The binder covered a mostly greasy face of its target, an acyl carrier protein. That face was built from helical residues and the loops beside them, with charged residues scattered among the hydrophobic ones. Every structure and every effect on binding described here is computed, not measured: the calls rest on how a structure prediction model scored the interface.

Target sequence: MKPTHAQIVSGIVQLVREATADWDLDLEDLGPDSKLVADLCFSSVDFVHLVASVEMRYGRKLQFEKLLIRDGAYRTELTVGELAQFVDDEYDHESQGPRPA

Starting binder sequence: SPNILIFIIYDGLRYVSRVLEREGEKSDEFKDVIDEFVDLAEKFEEAVEEEEEGETEEVEEEFAELFDEIVSIVIKVIEIMRRLRR

The predicted pose of the binder on its target:
């Protein structure tokens, strides 16, 4: 059963909090507006590890390369909220929820 | 374009390599990871050579698949490391 958007946001925030717990950062304001690179200092290895953790949490391959490359351009920054929205969008496309049925 | 995936895949491979050097003999569970790592590293090297030779169309799809594979290997590494630490 697909989690709600709010549950996904909360889950992603928790995974980011766990990933950065030992980084000597002020995490009091960690939330959807937090930027992975500018605010949290993620490297590319940190990003791969976070993607892995997200896929483990939700038990799904989420094709995160789609998030990194849009319209022939790559991204250099993401917020926690953008990551959560991507997870929501890609979670179960074919499920379509109850609305189409 | 493919440059971001190349950089990320390369850093992921280096991470896995360092973990295997340090921890690989501590558990038989790493044997399958080592085999997958070697296979992925060979595919990555071939894809980089193809990209350098200007064969770009099919190479982009290949890098997307390699990114997916490195994430899968990292997941296995995380799971094994968690079991080793109890």
């Amino acid at each position: 059963m697909k989690p709600t958007h709010a549950q996904i946001v909360s889950g992603i925030v928790q995974l980011v909090r766990e990933a950065t717990a030992d980084w000597d950062l002020d995490l009091e304001d960690l939330g959807p507006d937090s930027k992975l690179v500018a605010d949290l200092c993620f490297s590319s290895v940190d990003f791969v590890h976070l993607v892995a953790s997200v896929e483990m949490r939700y038990g799904r391959k989420l094709q995160f390369e789609k998030l990194l490359i849009r319209d022939g351009a790559y991204r250099t920054e993401l917020t926690v909220g953008e990551l959560a929205q991507f997870v929501d969008d890609e979670y179960d496309h074919e499920s379509q929820g109850p609305r189409p049925a | 374009s493919p440059n971001i995936l190349i950089f990320i895949i390369y850093d992921g491979l280096r991470y896995v390599s360092r973990v295997l050097e340090r921890e690989g003999e501590k558990s038989d569970e790493f044997k399958d990871v080592i085999d997958e790592f070697v296979d992925l590293a060979e595919k990555f090297e071939e894809a980089v050579e193809e990209e350098e030779e200007g064969e770009t169309e099919e190479v982009e799809e290949e890098f997307a698949e390699l990114f997916d594979e490195i994430v899968s290997i990292v997941i296995k590494v995380i799971e094994i490391m968690r079991r080793l630490r109890r």

On the target, V45, V48, V51, A52 and M56 offered hydrophobic surface, as did F64, I69 and Y74. S44 and H49 added polar groups, E55 and E65 negative charge, and K61 positive charge.

The 86-residue binder met this face with two helices. From its first helix, I4 packed on target Y74, L5 on E65 and I69, and Y15 on V45, while D11 packed on V45 and hydrogen-bonded to S44. From its third helix, A64 and F67 sat by F64 and E65, V71 and V74 lay along the V48 to A52 stretch, and I75 and I78 reached M56. Binder D68 sat close to target E65, a pairing of like charges. This was the first parent sequence.

## Mutant 1: I4V and V74P

The substitutions I4V and V74P were together predicted to be strongly deleterious, so the parent sequence was kept. In the parent, I4 packed on target Y74, and V74 packed on V48, H49 and A52. The mutant had no reliably predicted placement on the target, so its new contacts could not be read. Proline fits poorly inside a helix, which makes V74P the likelier culprit, but the pair was never separated.

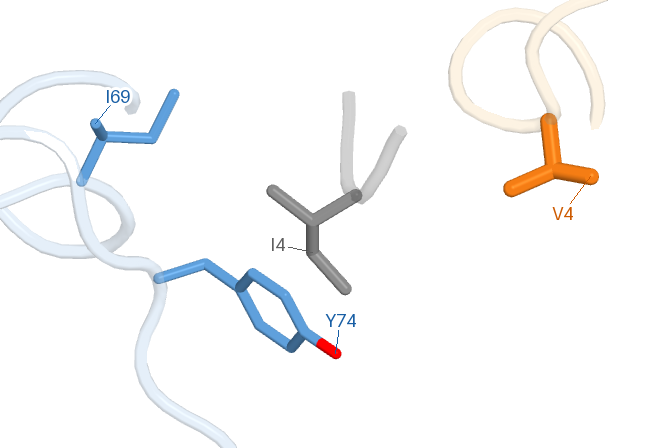
Binder I4V, laid onto the earlier design's pose, with the old side chain in gray, the new one in orange and target residues I69 and Y74 in blue. Each close-up shows one of several predicted models, with close polar atoms joined by dashes; the text follows the consensus of the predictions, so the two can differ.

## Mutant 2: F7N and D68L

With F7N and D68L combined, predicted binding was much weaker, and the parent sequence stayed in place. F7 had made no lasting contact with the target, and D68 had faced the like charge of target E65. Removing that negative charge might have been expected to help. The model could not place this mutant dependably, and the parent's contacts do not explain the size of the loss.

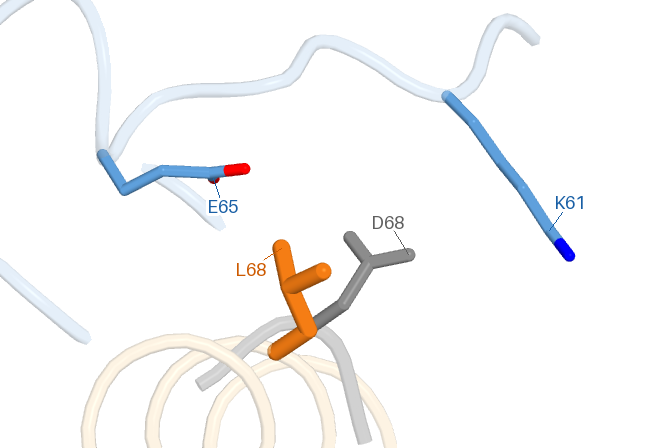
Binder D68L, shown near target residues K61 and E65.

## Mutant 3: A64E

The single substitution A64E was predicted to destabilize the complex severely, and it was not carried forward. The small A64 had packed against target E65. Glutamate is larger and brings a negative charge to a spot beside another one, so crowding and repulsion are a reasonable inference. With no trustworthy pose for the mutant, neither could be seen directly.

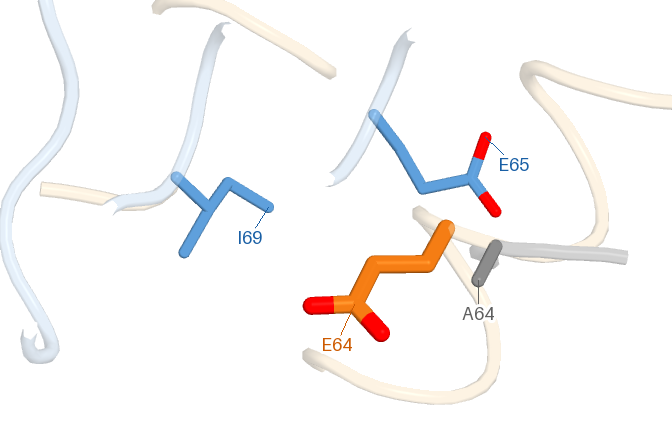
Binder A64E, shown near target residues E65 and I69.

## Mutant 4: I75L

I75L was predicted to be highly deleterious, leaving the parent sequence unchanged. I75 had packed on target A52 and M56. Leucine is equally hydrophobic and has the same number of atoms, differing only in where its side chain branches. The predicted position of the mutant was too uncertain to interpret, and the known contacts do not account for so large a drop.

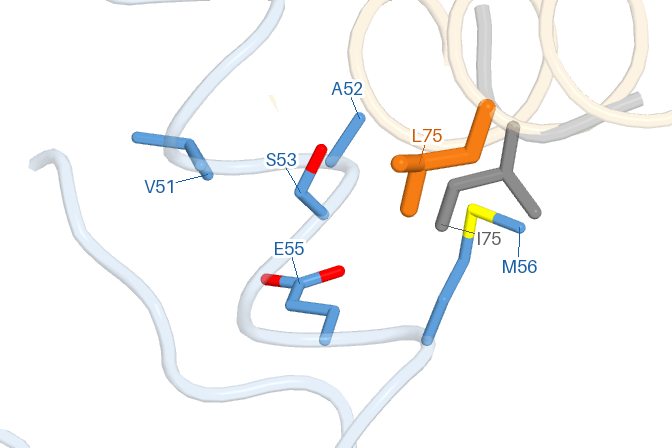
Binder I75L, laid onto the earlier design's pose, with target residues V51, A52, S53, E55 and M56.

## Mutant 5: I75Q and I78V

Predicted binding fell sharply when I75Q and I78V were made together, so both were dropped. In the parent, I75 packed on target A52 and M56, and I78 on H49 and M56. Glutamine put an uncharged polar group against a greasy patch, and valine is shorter than isoleucine, so weaker hydrophobic packing probably contributed. The model offered no dependable interface to confirm this, and the two effects remain entangled.

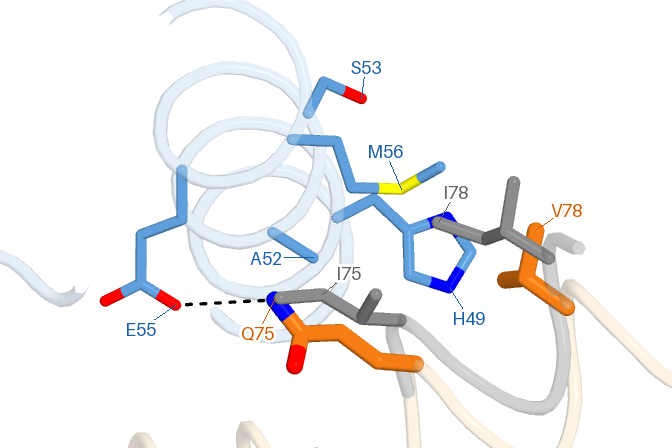
Binder I75Q and I78V, shown near target residues H49, A52, S53, E55 and M56.

## Mutant 6: L5V and Y15F

L5V plus Y15F was predicted to be deleterious by a wide margin, and the parent sequence was retained. L5 had packed on target E65 and I69, and Y15 on V45. Valine is smaller than leucine, so lost packing at position 5 may have played a part. Y15F removed only a hydroxyl group, for which no hydrogen bond to the target had been seen. The mutant's own contacts were unresolved, and neither substitution can be blamed alone.

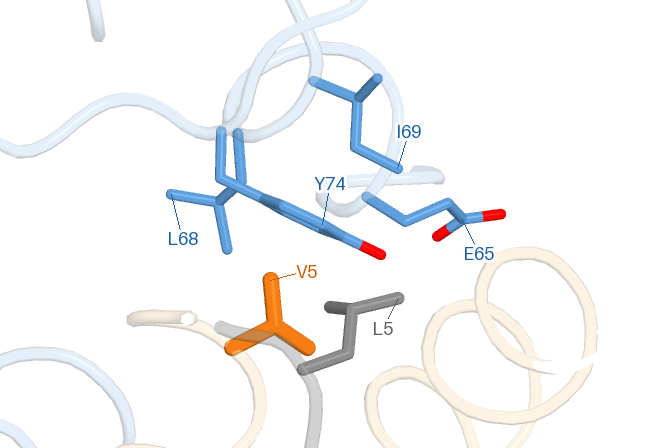
Binder L5V, shown near target residues E65, L68, I69 and Y74.

## Mutant 7: D11I

D11I was predicted to destabilize the complex greatly, so D11 remained. This aspartate had packed on target V45 and hydrogen-bonded to S44. Isoleucine suits a valine neighbor, but its side chain cannot form a hydrogen bond, and losing that polar partner for S44 is a plausible part of the cost. Without a confidently modelled complex, the explanation stays tentative.

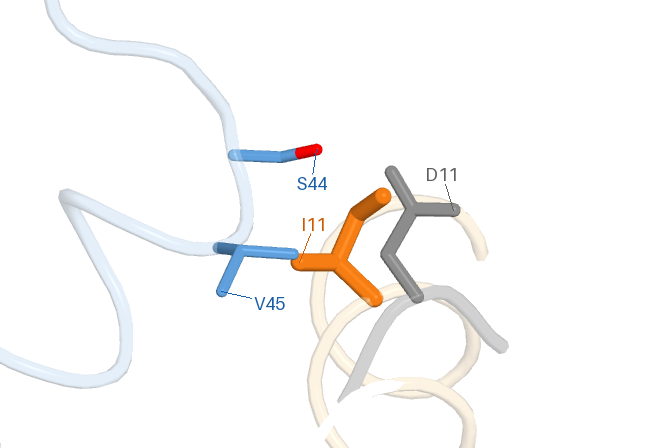
Binder D11I, laid onto the earlier design's pose, with target residues S44 and V45.

## Mutant 8: V74W and I78F

The pair V74W and I78F was predicted to be strongly deleterious, and the parent sequence carried on. V74 had packed on target V48, H49 and A52, while I78 had packed on H49 and M56. Both replacements are hydrophobic but bulkier, so crowding is the natural inference. The mutant's placement was unresolved, and the data do not show which side chain mattered more.

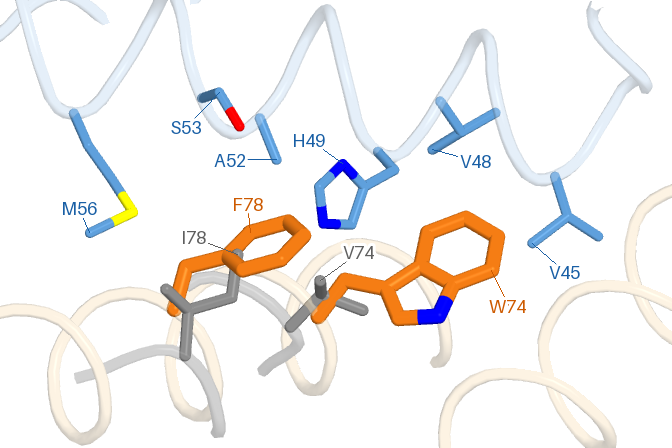
Binder V74W and I78F, shown near target residues V45, V48, H49, A52, S53 and M56.

## Mutant 9: S72D and I75K

S72D and I75K together were predicted to be beneficial, and this mutant became the new parent sequence. S72 had hardly touched target K61, whereas D72 formed a salt bridge with it, despite also lying near the like-charged E55. K75 kept I75's packing on A52 and M56, then added packing and a salt bridge with E55, though it sat close to K61. Elsewhere, F67 gained packing on L68 and D11 lost its hydrogen bond to S44. The two new opposite-charge pairs probably drove the gain, with the credit shared.

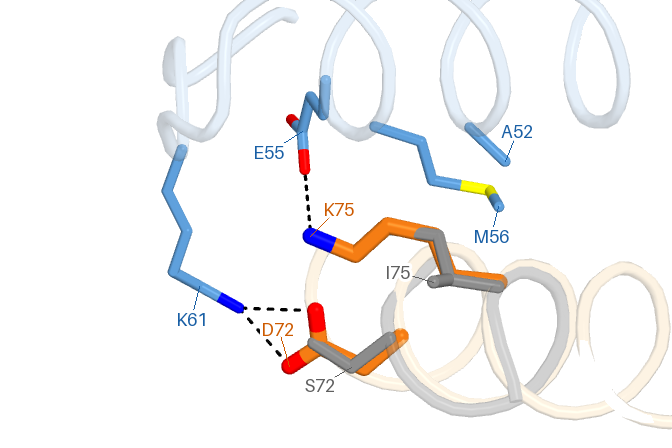
Binder S72D and I75K, shown near target residues A52, E55, M56 and K61.

## Mutant 10: I78R

I78R was predicted to be deleterious, so the substitution was set aside. I78 had packed on target H49 and M56. R78's side chain instead hydrogen-bonded to the backbone of H49 and to S53. Y15 gained packing on H49, but V74 lost its packing on A52. The likely reading is that the new polar contacts did not repay the hydrophobic packing given up.

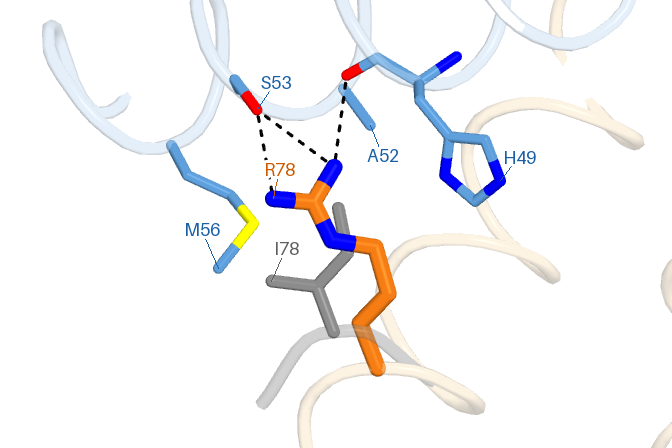
Binder I78R, shown near target residues H49, A52, S53 and M56.

## Mutant 11: F67V and I78L

Combining F67V with I78L made predicted binding far weaker, and the parent sequence held. F67 had by now packed on target F47, F64, E65 and L68, and V67 kept only F64. L78, by contrast, still packed on H49 and M56, as I78 had. The smaller, non-aromatic side chain at 67 is therefore the likelier source of the loss, although no mutant tested it alone.

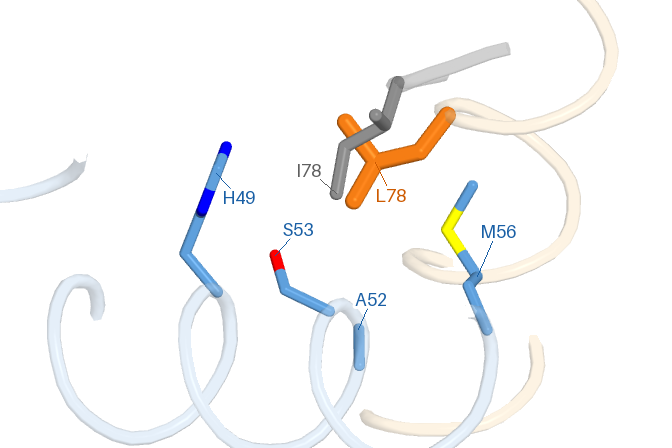
Binder I78L, shown near target residues H49, A52, S53 and M56.

## Mutant 12: I70L

The substitution I70L was predicted to stabilize the complex, and it entered the parent sequence. I70 had made no steady contact with the target, while L70 packed on V48. In addition, D11 recovered its hydrogen bond to S44, and E60 packed on Y74. Extra hydrophobic contact with V48 is the simplest explanation for the improvement.

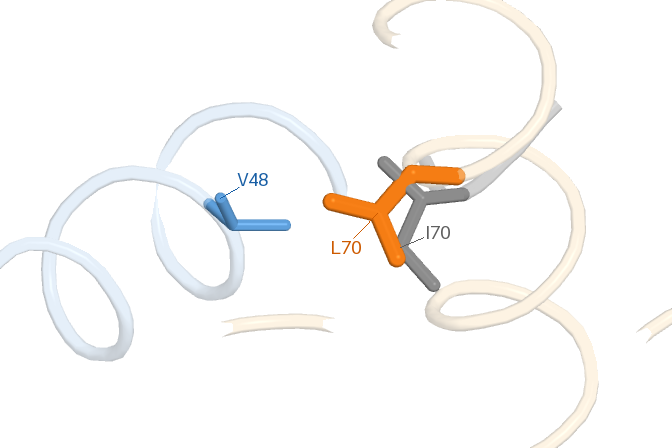
Binder I70L, shown near target residue V48.

## Mutant 13: F7N and G12T

F7N and G12T gave stronger predicted binding as a pair, and both were carried forward. F7 had only brushed target S44, and N7 made no steady contact. G12 had scarcely met V45, but T12 packed on V48. P2 gained packing on Y74 and D68 on E65, while N3 lost its packing and hydrogen bond to Y74, and D11 again lost its hydrogen bond to S44. The added side chain at position 12 may have helped, but the pair was not split.

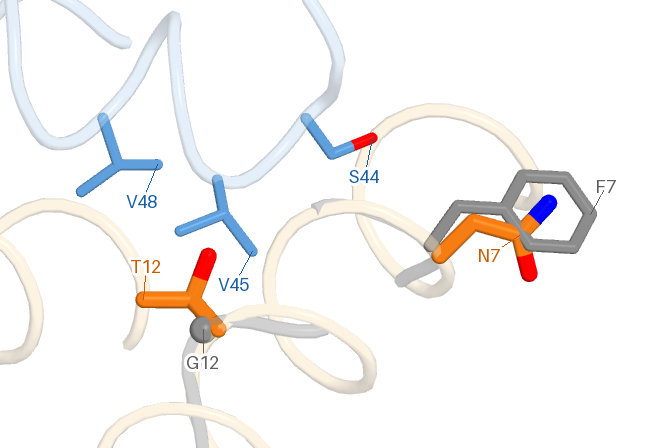
Binder F7N and G12T, shown near target residues S44, V45 and V48.

## Mutant 14: Y15F and D68L

Y15F with D68L was predicted to be deleterious, so neither was adopted. F15 kept Y15's packing on target V45. In the parent, D68 packed on K61 and E65, formed a salt bridge with K61, and made a hydrogen bond to K61 through its backbone, all while near the negative charges of E55 and E65. L68 kept the packing and the backbone bond but lost the salt bridge. That lost charge pair is a likely contributor.

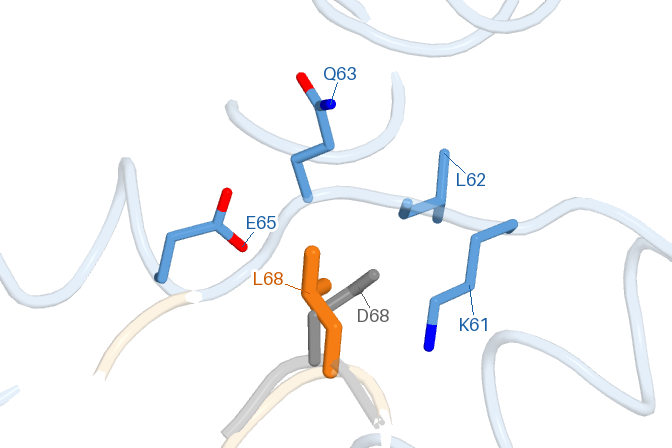
Binder D68L, shown near target residues K61, L62, Q63 and E65.

## Mutant 15: P2I and D68S

P2I and D68S together were predicted to be neutral, and the parent sequence was left as it was. I2 packed on target Y74, just as P2 had. S68 gave up the salt bridge with K61 but kept the backbone hydrogen bond and added another to K61. Nearby, E60 gained packing on I69 and a hydrogen bond to Y74, while F67 exchanged F47 for V48 and D11 lost its packing on S44. Small gains and losses may have balanced.

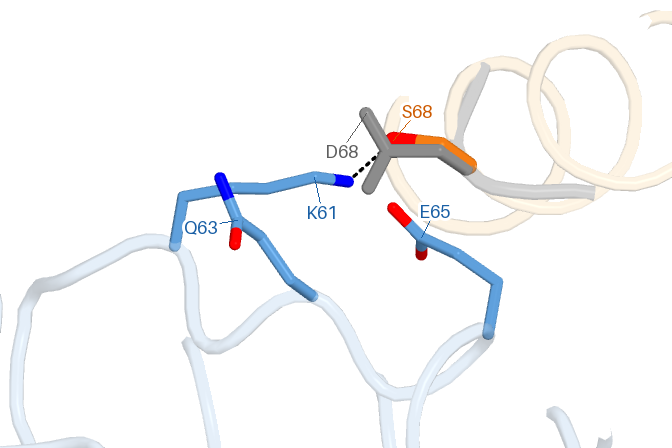
Binder D68S, shown near target residues K61, Q63 and E65.

## Mutant 16: D68W and K75V

Predicted binding was weaker with D68W and K75V, and the parent sequence was kept. W68 held its backbone hydrogen bond to target K61 and packed more widely, on K61, L62, Q63, S95 and Q96. V75 still packed on A52 and M56. Yet the salt bridges from D68 to K61 and from K75 to E55 were gone, and F67 lost F47 and L68. D11 regained its hydrogen bond to S44. Losing two charge pairs plausibly outweighed the broader packing.

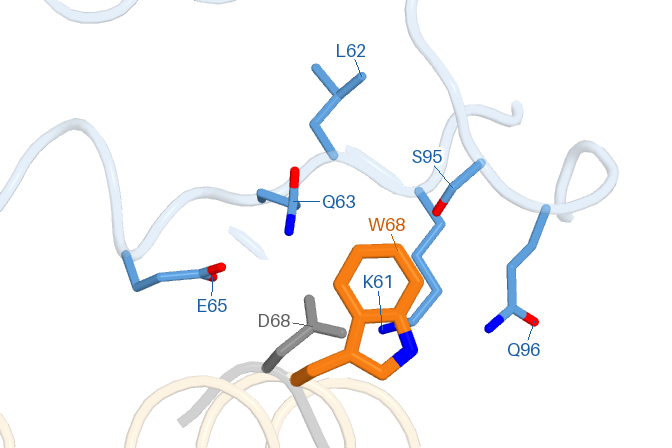
Binder D68W, shown near target residues K61, L62, Q63, E65, S95 and Q96.

## Mutant 17: E79Q

E79Q was predicted to be neutral and was not carried forward. E79 had scarcely met target M56, whereas Q79 packed on it. Removing the charge brought this one contact without a detectable predicted benefit, which suggests that position 79 contributes little.

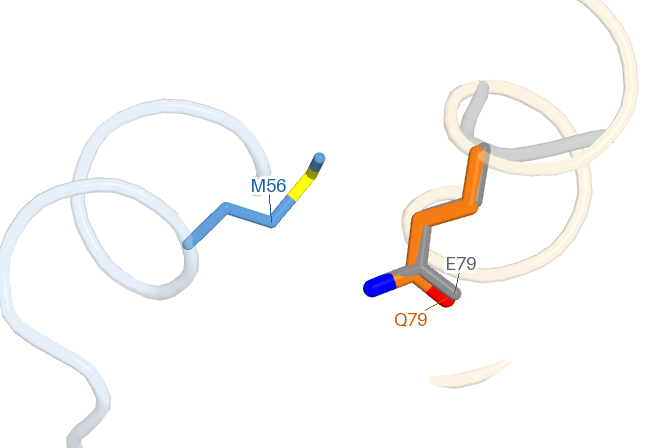
Binder E79Q, shown near target residue M56.

## Mutant 18: Y15H and K75T

Y15H and K75T were together predicted to destabilize the complex badly, and the parent sequence stood. H15 still packed on target V45. T75 kept only M56, losing its packing on A52 and E55 and the salt bridge with E55. E60 gained packing on Y74, but D68 lost E65 and V74 lost A52. The shorter, uncharged side chain at 75 probably contributed, though Y15H cannot be excluded.

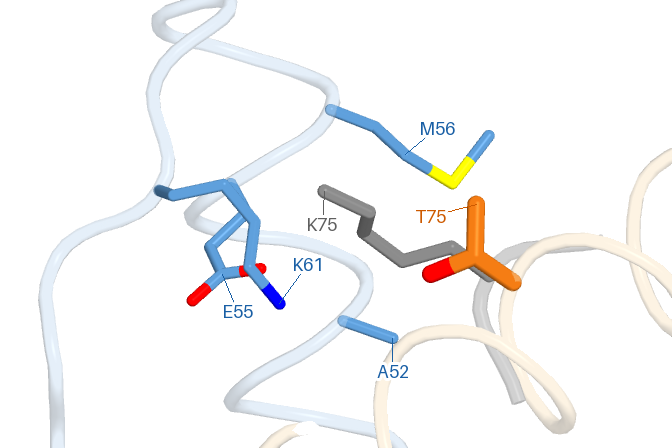
Binder K75T, shown near target residues A52, E55, M56 and K61.

## The design that came out best

The best design was the parent sequence from mutant 13, carrying F7N, G12T, I70L, S72D and I75K. Its predicted binding was far stronger than that of the starting binder, with a confidently modelled interface.

Final binder sequence: SPNILINIIYDTLRYVSRVLEREGEKSDEFKDVIDEFVDLAEKFEEAVEEEEEGETEEVEEEFAELFDELVDIVKKVIEIMRRLRR

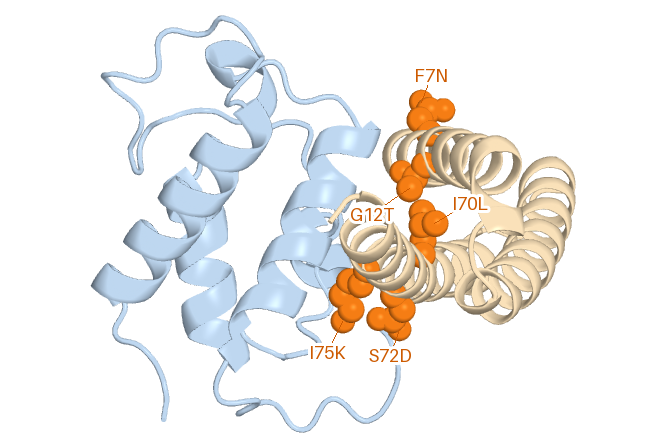
The whole final complex, with the target in pale blue, the binder in pale orange and the side chains that differ from the start as orange spheres.

## What this target wants from a binder

The predictions favor a hydrophobic core edged with matched charges. Against target V48, A52, H49 and M56, the binder needs fitted hydrophobic side chains at 74 and 78. Arginine at 78 was predicted to be worse by itself; proline or tryptophan at 74 appeared only in failing pairs. Leucine at 70 is favored for reaching V48. An aromatic F67 looks valuable among F47, F64 and L68, though its only replacement came with I78L.

At the charged edge, the predictions favor D72 facing K61 and K75 facing E55, a pair tested together. K75 also packs on A52 and M56, and none of the other side chains tried at 75 improved the prediction. At 68, aspartate or serine looks suitable beside K61, while leucine and tryptophan fared worse, always in company with another substitution. A64 should stay small and uncharged beside E65.

On the first helix, the predictions favor keeping D11 near S44, although its hydrogen bond came and went without tracking the outcomes. T12 is a reasonable choice near V48, and L5 and Y15 are best left alone until their substitutions are tested singly. Above all, avoid adding negative charge beside E65, trading the packing at 78 for polar contacts, or giving up the charge pairs with K61 and E55 merely to gain greasy surface.